Student: What is the target here, and what are we starting from? I have the two sequences.
The target, a putative ATP-dependent zinc protease domain-containing protein from Actinomycetes: MPTPHSSSPSAVAGWREWVRLPGLGVGPVKAKLDTGARTSALHAFDLEEFERDGAPWVRFSVHPWQRSAEDAVLVESPVHDRRTVRSSTGHAQERIVVLTEIELLGQTVSTEVTLTRRDEMGFRMLVGREALRQGFLVDSGRSYLGGRPPRKVRRKNRGRAEAAVDGPA
The starting binder, an 81-residue minibinder: SQAEEDALEKRYVAEGKALVRRLIRGEDVAAEFLALFERIAAEDEDVAWDVYDYLAHMPIDDERLAYRLARIFREFLRRQQ

In silico complex, binder last:
Amino acid sequence: MPTPHSSSPSAVAGWREWVRLPGLGVGPVKAKLDTGARTSALHAFDLEEFERDGAPWVRFSVHPWQRSAEDAVLVESPVHDRRTVRSSTGHAQERIVVLTEIELLGQTVSTEVTLTRRDEMGFRMLVGREALRQGFLVDSGRSYLGGRPPRKVRRKNRGRAEAAVDGPA
Amino acid sequence: SQAEEDALEKRYVAEGKALVRRLIRGEDVAAEFLALFERIAAEDEDVAWDVYDYLAHMPIDDERLAYRLARIFREFLRRQQ
């Protein structure tokens, strides 16, 4: 099938990729790429708003591993925006938005990322179309076109020390 | 290597899809599914998780089929803890 995308901007990503968030000092984390979602979302823990020099800031933890709380990264970032979303229980919930960089397929884009307290079904992050339209096409039938982190990292992500021959069952 | 992992994933995803097709036809494939995951994990545990993620996110529009698959996947997850 011919592709009109042989020219300028686009890198082809799989529907799932390992990404980094260099502005937050986070990565690699496993992400789902979802053109049906407008804004990217990052699963964050222990959100606390505070003030720095009269401006709003947020402090939170990112757990890089899906099945372990080890190696959590404490992040402080300016609050870029606040958005109200409805939860699955019907209650309105305010979500903090930060502006940061996503490194995907070796390319870095700046984008809005909402901070959510809810897991994305085995993905630490959801990359939405506002980030993707900055240079990416998504192939729903492929995975990890940007590569995979070292196996030691992936074993930590799985949280199974016995499979790594070091931990108890 | 990445190329080796991609090839293993592609092959095992194809095997998983074949089991889903048999399940759609009404066959009881739960034991065969779990045996497949055990074989994949014995060869490459990272590939086993990647195959699981793929199959768990397949679009399934039949509620009974989705329920059966969810039970199989829950058992796989239980065995991985």
């Amino acid at each position: 099938m011919p592709t009109p995308h042989s020219s300028s901007p686009s890198a082809v990503a799989g529907w799932r990729e390992w990404v980094r968030l260099p502005g937050l000092g986070v990565g690699p984390v496993k992400a789902k790429l979802d053109t049906g979602a407008r804004t990217s979302a990052l699963h964050a823990f222990d959100l606390e708003e505070f003030e720095r020099d009269g401006a709003p800031w947020v402090r939170f933890s990112v757990h890089p591993w899906q099945r372990s709380a080890e190696d959590a990264v404490l992040v402080e970032s300016p609050v870029h925006d606040r958005r109200t979303v409805r939860s699955s229980t019907g209650h309105a919930q305010e979500r903090i938005v930060v502006l940061t960089e996503i490194e995907l397929l070796g390319q870095t884009v700046s984008t809005e990322v909402t901070l959510t307290r809810r897991d994305e079904m085995g993905f630490r992050m959801l990359v939405g179309r506002e980030a993707l339209r900055q240079g990416f096409l998504v192939d729903s039938g492929r995975s990890y076109l940007g590569g995979r982190p070292p196996r030691k990292v992936r074993r930590k992500n799985r949280g199974r020390a016995e499979a790594a021959v070091d931990g108890p069952a | 290597s990445q190329a080796e992992e991609d090839a293993l994933e592609k092959r095992y995803v194809a095997e998983g899809k074949a089991l889903v097709r048999r399940l759609i036809r009404g066959e009881d494939v739960a034991a065969e599914f779990l045996a497949l995951f055990e074989r994949i994990a014995a060869e490459d545990e990272d590939v086993a998780w990647d195959v699981y993620d793929y199959l768990a996110h397949m679009p399934i529009d039949d509620e009974r089929l989705a329920y059966r698959l969810a039970r199989i996947f829950r058992e796989f997850l239980r065995r991985q803890q």

Tutor: That target sequence may be one domain of the full protein. Every effect I describe rests on how a structure prediction model scores the interface, so structures and outcomes alike are computed, not measured.

The site is rich in positive charge. The target's R148, R151, R154 and R158 lie in or beside a helix, with R16 and K30 on nearby strands. W15, M121 and F123 add a greasy patch. In the starting model, the binder answers with acids: E5, D6 and E9 on helix 1, D44 in a loop, and E45, D46, D50 and D53 on helix 3. W49 packs on the target's R67 and R158, and H57 on its W15 and F123.

Student: Take E9→Q on helix 1 together with D44→S in the loop. What happens?

Tutor: This mutant is predicted to bind much more weakly, so the parent sequence stays. E9 forms salt bridges with the target's R16 and R148, and D44 with its R151. The model finds no trustworthy placement for the mutant, so the new contacts are unknown. Both mutations remove a negative charge facing arginines, which probably hurts, but their shares can't be separated.

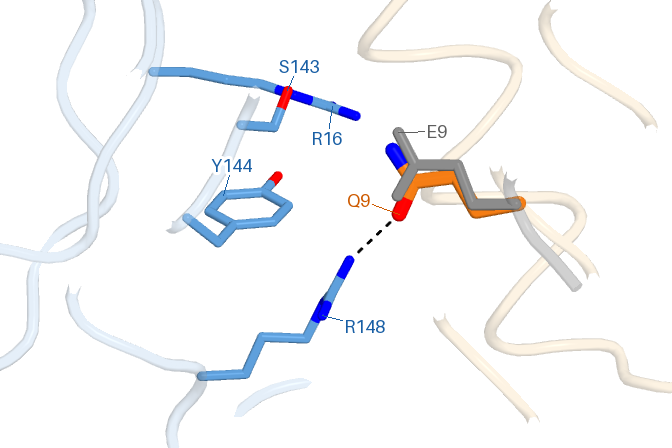
Close-up of E9→Q with the target's R16, S143, Y144 and R148; the old side chain is gray, the new one orange and the target's residues blue. The close-ups each come from a single predicted structure, whose polar contacts are dashed; a bond that most other predictions lack is treated as absent in the text.

Student: Now helix 3: D46→G with D50→W?

Tutor: Much weaker binding is predicted, and neither mutation is kept. In the parent sequence, D46 forms salt bridges with the target's R151 and R158 and packs on R154. D50 pairs with R148, packs on Y144, and hydrogen-bonds to R16 through its own backbone. No reliable pose emerges for the mutant. Losing two acids among arginines is a likely reason, though the pair was only tested together.

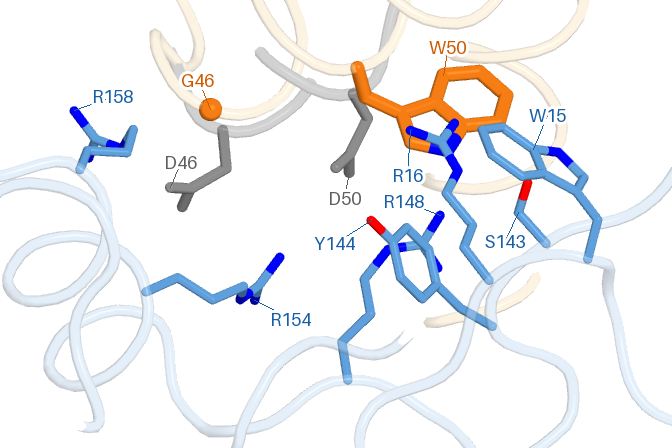
Close-up of D50→W and D46→G, with the mutant laid onto the earlier design's pose, near the target's W15, R16, S143, Y144, R148, R154 and R158.

Student: What if both positions become aromatic, D46→W and D50→W, with H57→R further along the helix?

Tutor: That triple mutant is also predicted to bind much more weakly, and the parent sequence is unchanged. The acids at 46 and 50 lose the same contacts as before, while H57 gives up its packing on the target's W15 and F123. The model can't place this mutant with confidence either. Tryptophan is large but uncharged, so it can't replace an acid's salt bridges. The result says nothing about H57→R by itself.

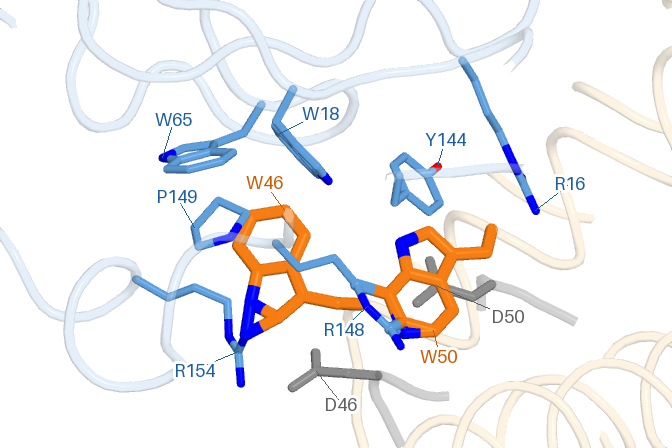
Close-up of D46→W and D50→W with the target's R16, W18, W65, Y144, R148, P149 and R154.

Student: And D53→Y, a single mutation on helix 3?

Tutor: It is predicted to bind much more weakly, and the parent sequence holds. D53 forms salt bridges with the target's R16 and K30. Tyrosine has no negative charge to offer them, which probably explains the loss. Here the mutation stands alone, so the effect belongs to it. Where the new side chain would settle is unclear, because the model is unsure of the pose.

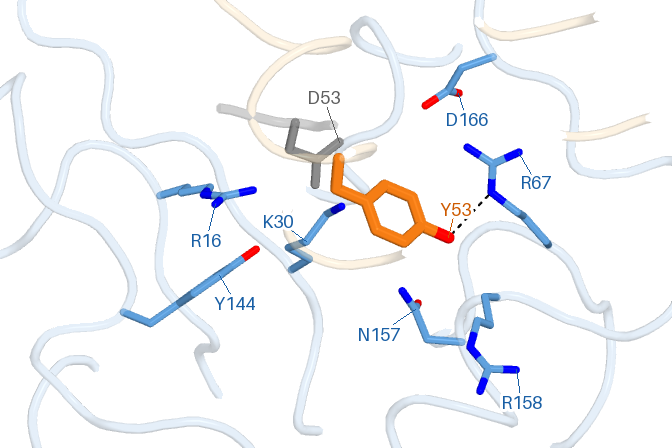
Close-up of D53→Y with the target's R16, K30, R67, Y144, N157, R158 and D166.

Student: Next door, what does Y52→F do?

Tutor: Almost nothing: the mutant is predicted to bind about as well as the parent sequence, which stays in place. Y52 makes no steady contact with the target, and F52 only grazes its R67. With so little at stake in the contacts, a neutral result is unsurprising.

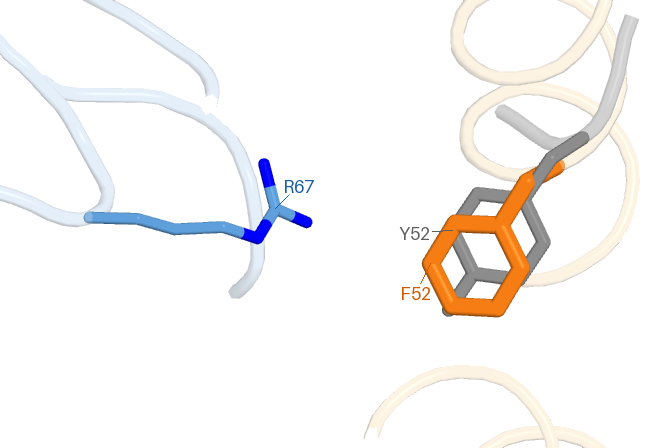
Close-up of Y52→F with the target's R67.

Student: Suppose the charge at 50 is kept, with D50→E, while the loop takes D44→N.

Tutor: The prediction is again much weaker binding, and both mutations are dropped. D44 loses the charge that pairs with the target's R151. D50→E keeps its charge but is one carbon longer, at a spot touching the target's R16, Y144 and R148. With no dependable pose, we can't tell whether that extra length matters or D44→N does the damage.

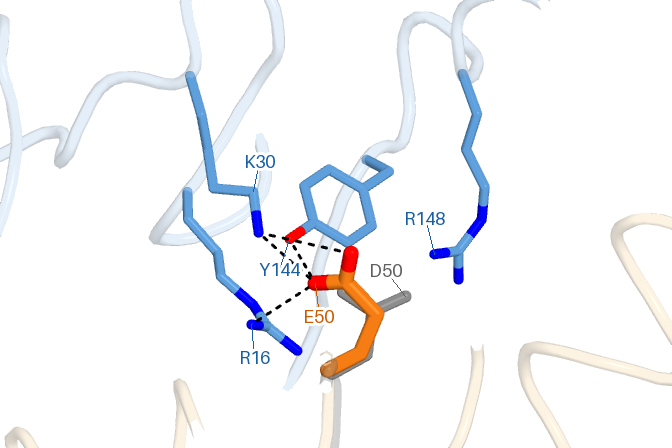
Close-up of D50→E with the target's R16, K30, Y144 and R148.

Student: Let's move to helix 4: L77→Y and Q80→S.

Tutor: No real change is predicted, so the parent sequence remains. L77 has only a marginal contact with the target's R67, and Y77 an equally slight one with A161. Q80 brushes R160, and S80 touches nothing steadily. Elsewhere, the binder's Y67 now packs on the target's P168. This end of the helix appears to contribute little.

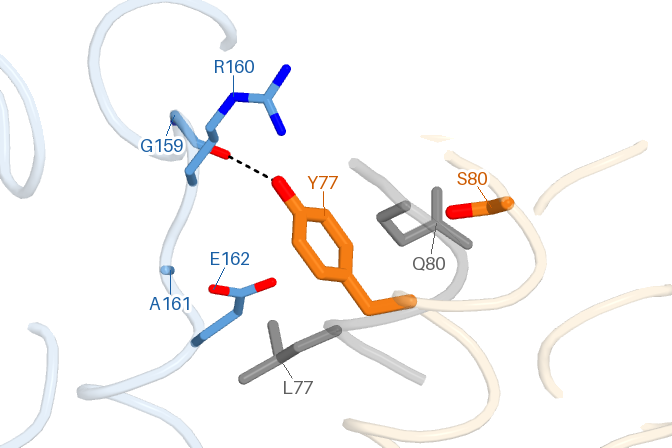
Close-up of L77→Y and Q80→S, with the old binder laid onto the new pose, near the target's G159, R160, A161 and E162.

Student: Near the start of helix 1, what about Q2→S?

Tutor: This mutant is predicted to bind about equally well, and it isn't adopted. Q2's side chain hydrogen-bonds to the backbone of the target's Y144; the shorter S2 loses that and just reaches R148. Meanwhile, the binder's D46 gains a salt bridge with the target's R155, and Y67 packs on P168. Those gains may offset the loss.

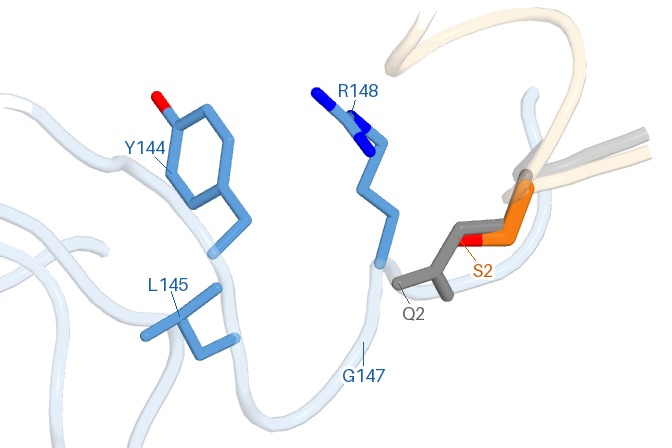
Close-up of Q2→S with the target's Y144, L145, G147 and R148.

Student: Back to the loop: D44→Q, paired with Q80→Y on helix 4?

Tutor: Binding is predicted to be much weaker, and the parent sequence carries on. D44's salt bridge with the target's R151 is the main contact at risk, since Q80 barely meets R160. Glutamine is polar but neutral, so lost charge is a plausible cause. Still, Q80→Y came along, and the mutant has no pose we can rely on.

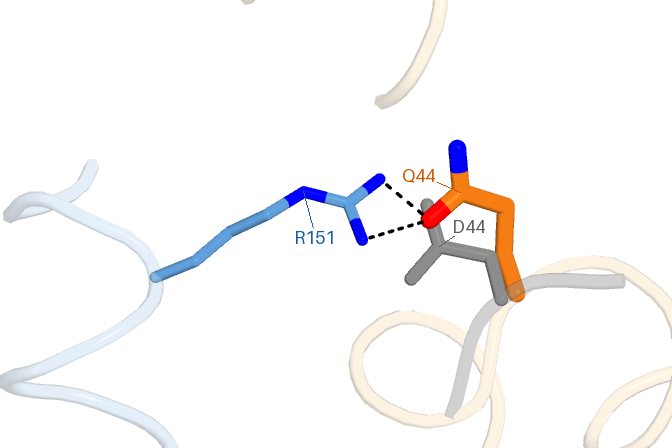
Close-up of D44→Q with the target's R151.

Student: Three acids at once, then: D6→N, E9→L and D50→Q.

Tutor: Much weaker, according to the prediction, so none is kept. D6 pairs with the target's R148, E9 with R16 and R148, and D50 with R148 while also meeting R16 and Y144. Three negative charges disappear from one positive patch, which probably costs a good deal. The mutant's own contacts can't be read, nor can the cost be divided among the three.

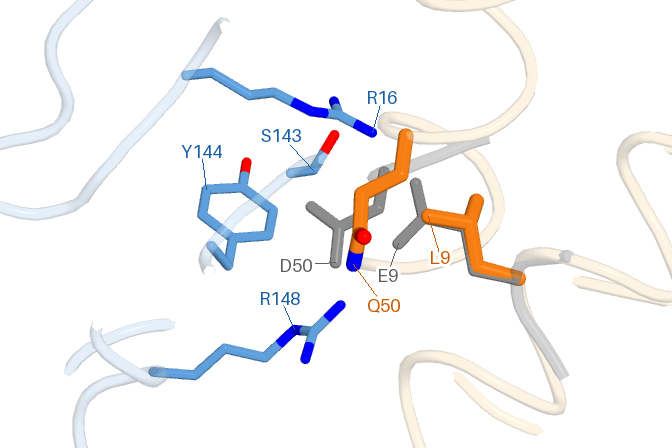
Close-up of E9→L and D50→Q, with the mutant laid onto the earlier design's pose, near the target's R16, S143, Y144 and R148.

Student: Now D53→E, H57→R and M58→F, all on helix 3.

Tutor: This mutant is predicted to bind much more tightly, and all three mutations enter the parent sequence. E53 keeps the salt bridges with the target's R16 and K30 and also packs on F123. R57 still packs on W15, and its side chain adds a hydrogen bond to the backbone of S140. Neither M58 nor F58 has a steady contact. D50 shifts its salt bridge from R148 to R16. The longer side chains at 53 and 57 may simply reach more of the target, but the three aren't separated.

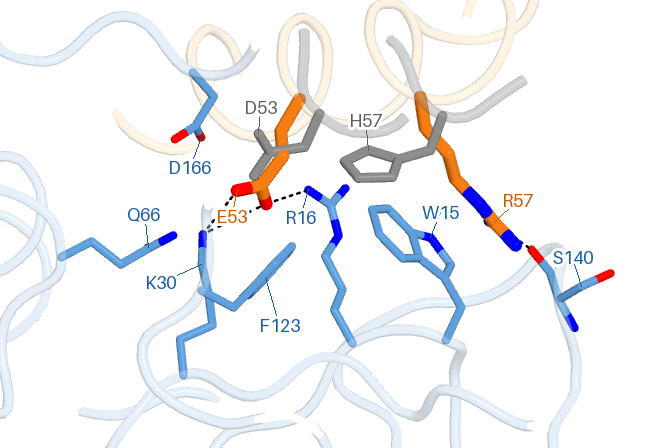
Close-up of D53→E and H57→R with the target's W15, R16, K30, Q66, F123, S140 and D166.

Student: On that new parent sequence, how do E5→Q, D6→N and E45→R fare?

Tutor: Weaker binding is predicted, and the parent sequence is retained. E5's salt bridges with the target's R151 and R154 shrink to one hydrogen bond from Q5 to R154, though packing on R148 survives. D6's salt bridge with R148 becomes a hydrogen bond from N6. E45 pairs with R158, whereas R45 puts like charge beside it. Q2 gains contacts with G147 and R148 but loses the one to Y144's backbone. Swapping attraction for repulsion probably contributes, within a combined effect.

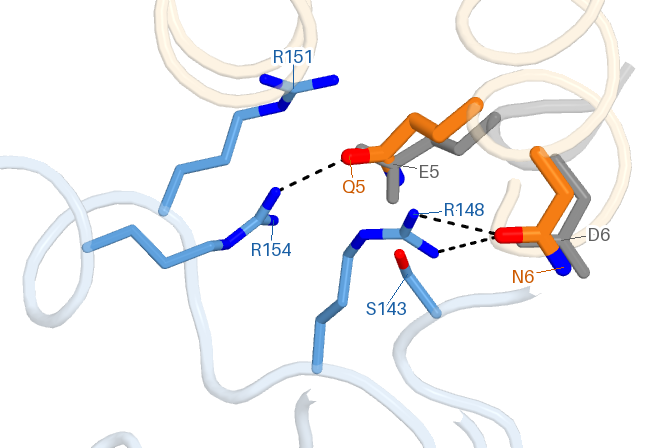
Close-up of E5→Q and D6→N with the target's S143, R148, R151 and R154.

Student: What about K10→D on helix 1, with D50→S and Y52→G on helix 3?

Tutor: The mutant is predicted to bind much more weakly, so the parent sequence stands. K10 has no steady contact. D50 now has a salt bridge with the target's R16 and also meets Y144, while Y52 packs on V165. Serine lacks D50's charge, and glycine has no side chain to pack, so both losses could matter. The model gives no clear pose to settle it.

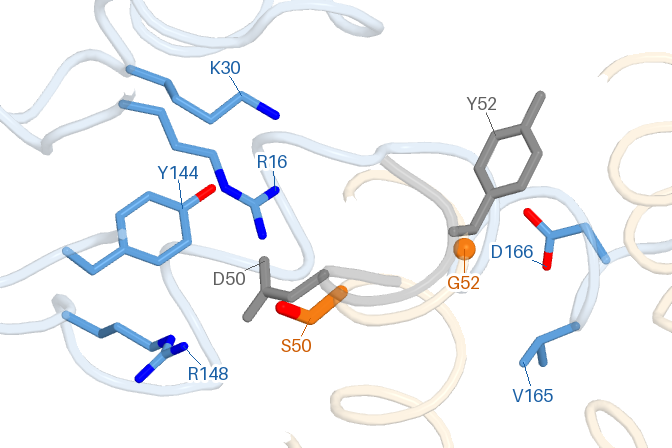
Close-up of D50→S and Y52→G with the target's R16, K30, Y144, R148, V165 and D166.

Student: And D44→L, E45→I and D46→N, three neighbors running from the loop into helix 3?

Tutor: Much weaker binding is the prediction, and all three are discarded. D44 pairs with the target's R151, E45 with R158, and D46 with R151, R154 and R158. Their replacements are all uncharged, which suits an arginine-rich helix poorly. That is the likely reason for the group, whose docked position remains uncertain.

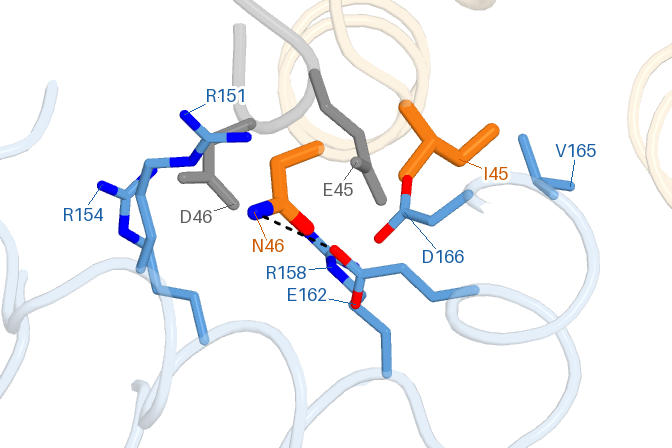
Close-up of D46→N and E45→I with the target's R151, R154, R158, E162, V165 and D166.

Student: Try a single mutation, A56→K on helix 3.

Tutor: It is predicted to bind more tightly, and K56 joins the parent sequence. Neither A56 nor K56 makes a steady contact with the target, so the contacts don't explain the gain. As the only change, though, it does own the effect.

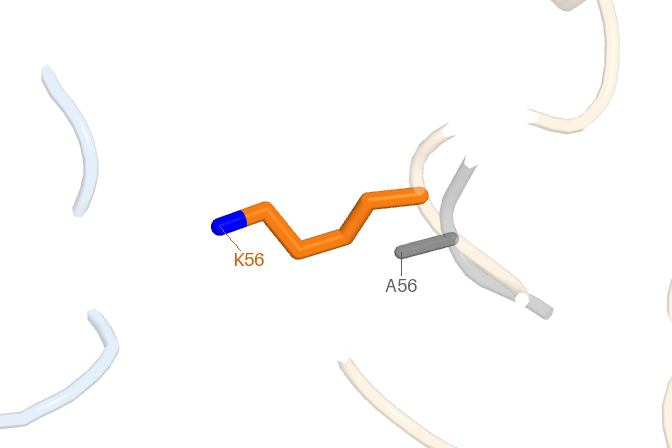
Close-up of A56→K, with no target residue close enough to be drawn.

Student: Next, W49→D and R57→V on helix 3, with A70→L on helix 4.

Tutor: The prediction is much weaker binding, and the parent sequence is kept. W49 packs on the target's R67, R158 and A164; D49 forms a salt bridge with R67 but keeps packing only on R158. V57 still packs on W15 but loses R57's hydrogen bond to the backbone of S140. A70 has only a faint contact with V165, and L70 none that lasts. The whole pose also shifts, and new contacts from E53, K56 and L77 don't make up for it. Losing the broad tryptophan surface may be part of the cost.

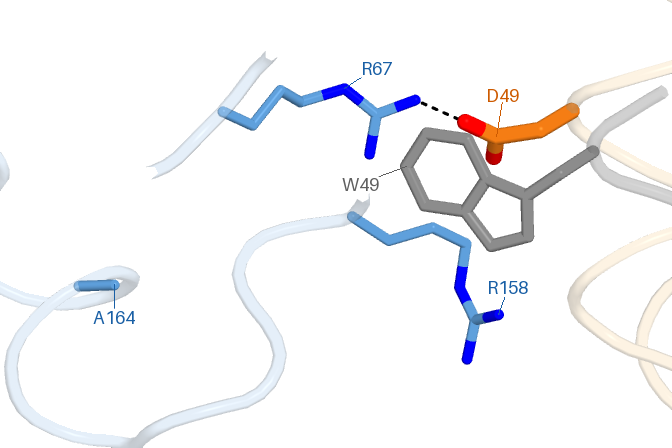
Close-up of W49→D with the target's R67, R158 and A164.

Student: Y52→F again, this time with P59→V?

Tutor: Together they are predicted to bind more tightly, and both are carried forward. Y52 just touches the target's V165, while F52 packs on it. Position 59 has no steady contact before or after. Phenylalanine's less polar ring may suit V165 better, but P59→V could also be responsible.

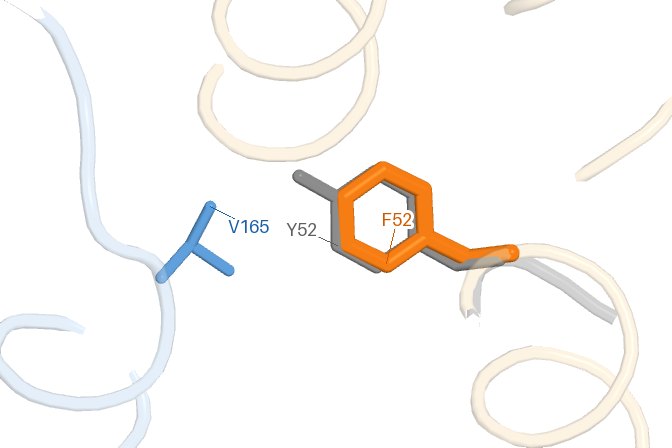
Close-up of Y52→F with the target's V165.

Student: And E53→D with K56→E?

Tutor: That pair is predicted to bind much more weakly, so E53 and K56 stay. E53 forms salt bridges with the target's R16 and K30, hydrogen-bonds to Q66 and packs on F123. The shorter D53 pairs with K30 and R67 but loses the rest. E56 gains a salt bridge with R67, where K56 had like charge nearby, yet the total still falls. E5 and D46 lose contacts too. Reduced reach at 53 may matter, but the two mutations aren't isolated.

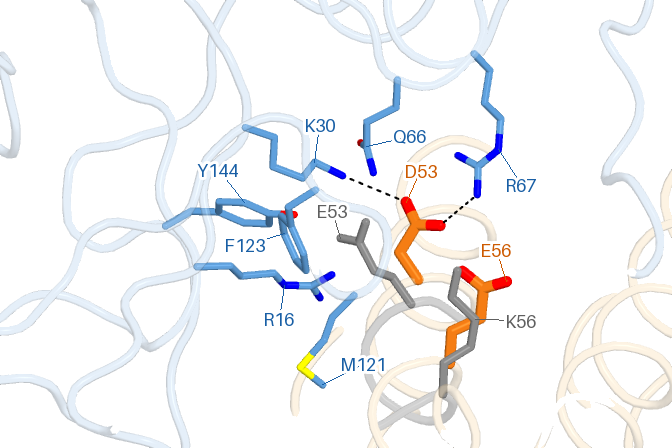
Close-up of E53→D and K56→E with the target's R16, K30, Q66, R67, M121, F123 and Y144.

Student: So which sequence comes out best?

Tutor: The parent sequence that survives this last comparison. It carries Y52→F, D53→E, A56→K, H57→R, M58→F and P59→V, and is predicted to bind much more tightly than the starting design.
The best design: SQAEEDALEKRYVAEGKALVRRLIRGEDVAAEFLALFERIAAEDEDVAWDVFEYLKRFVIDDERLAYRLARIFREFLRRQQ

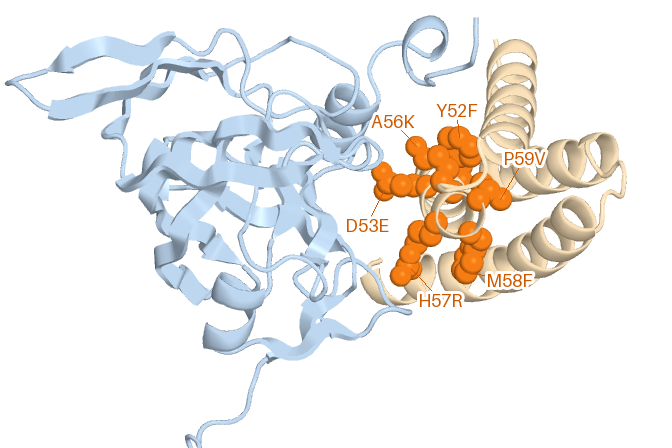
The whole final complex, with the target pale blue, the binder pale orange, and the side chains that differ from the start as orange spheres.

Student: What does this target want from a binder?

Tutor: Above all, the predictions favor acids facing its arginines. E5, D6 and E9 on helix 1, D44 in the loop, and E45, D46 and D50 on helix 3 carry most of the charge pairing. Every mutant that neutralizes or reverses any of them is predicted to be weaker, though always with other mutations alongside.

Position 53 also wants an acid: D53→Y fails by itself. Glutamate looks better than aspartate there, although both comparisons include other changes. At 49, a broad aromatic is favored, and at 57 a long side chain that can pack on W15 and hydrogen-bond, again from combined evidence. F52 fits beside V165, but alone it was neutral in the starting design.

K56 helps for reasons the contacts don't show, so not every gain comes from a visible touch. Positions 2, 77 and 80 tolerated the small changes tried in the starting design. What to avoid is neutral or positive side chains where the acids meet arginines.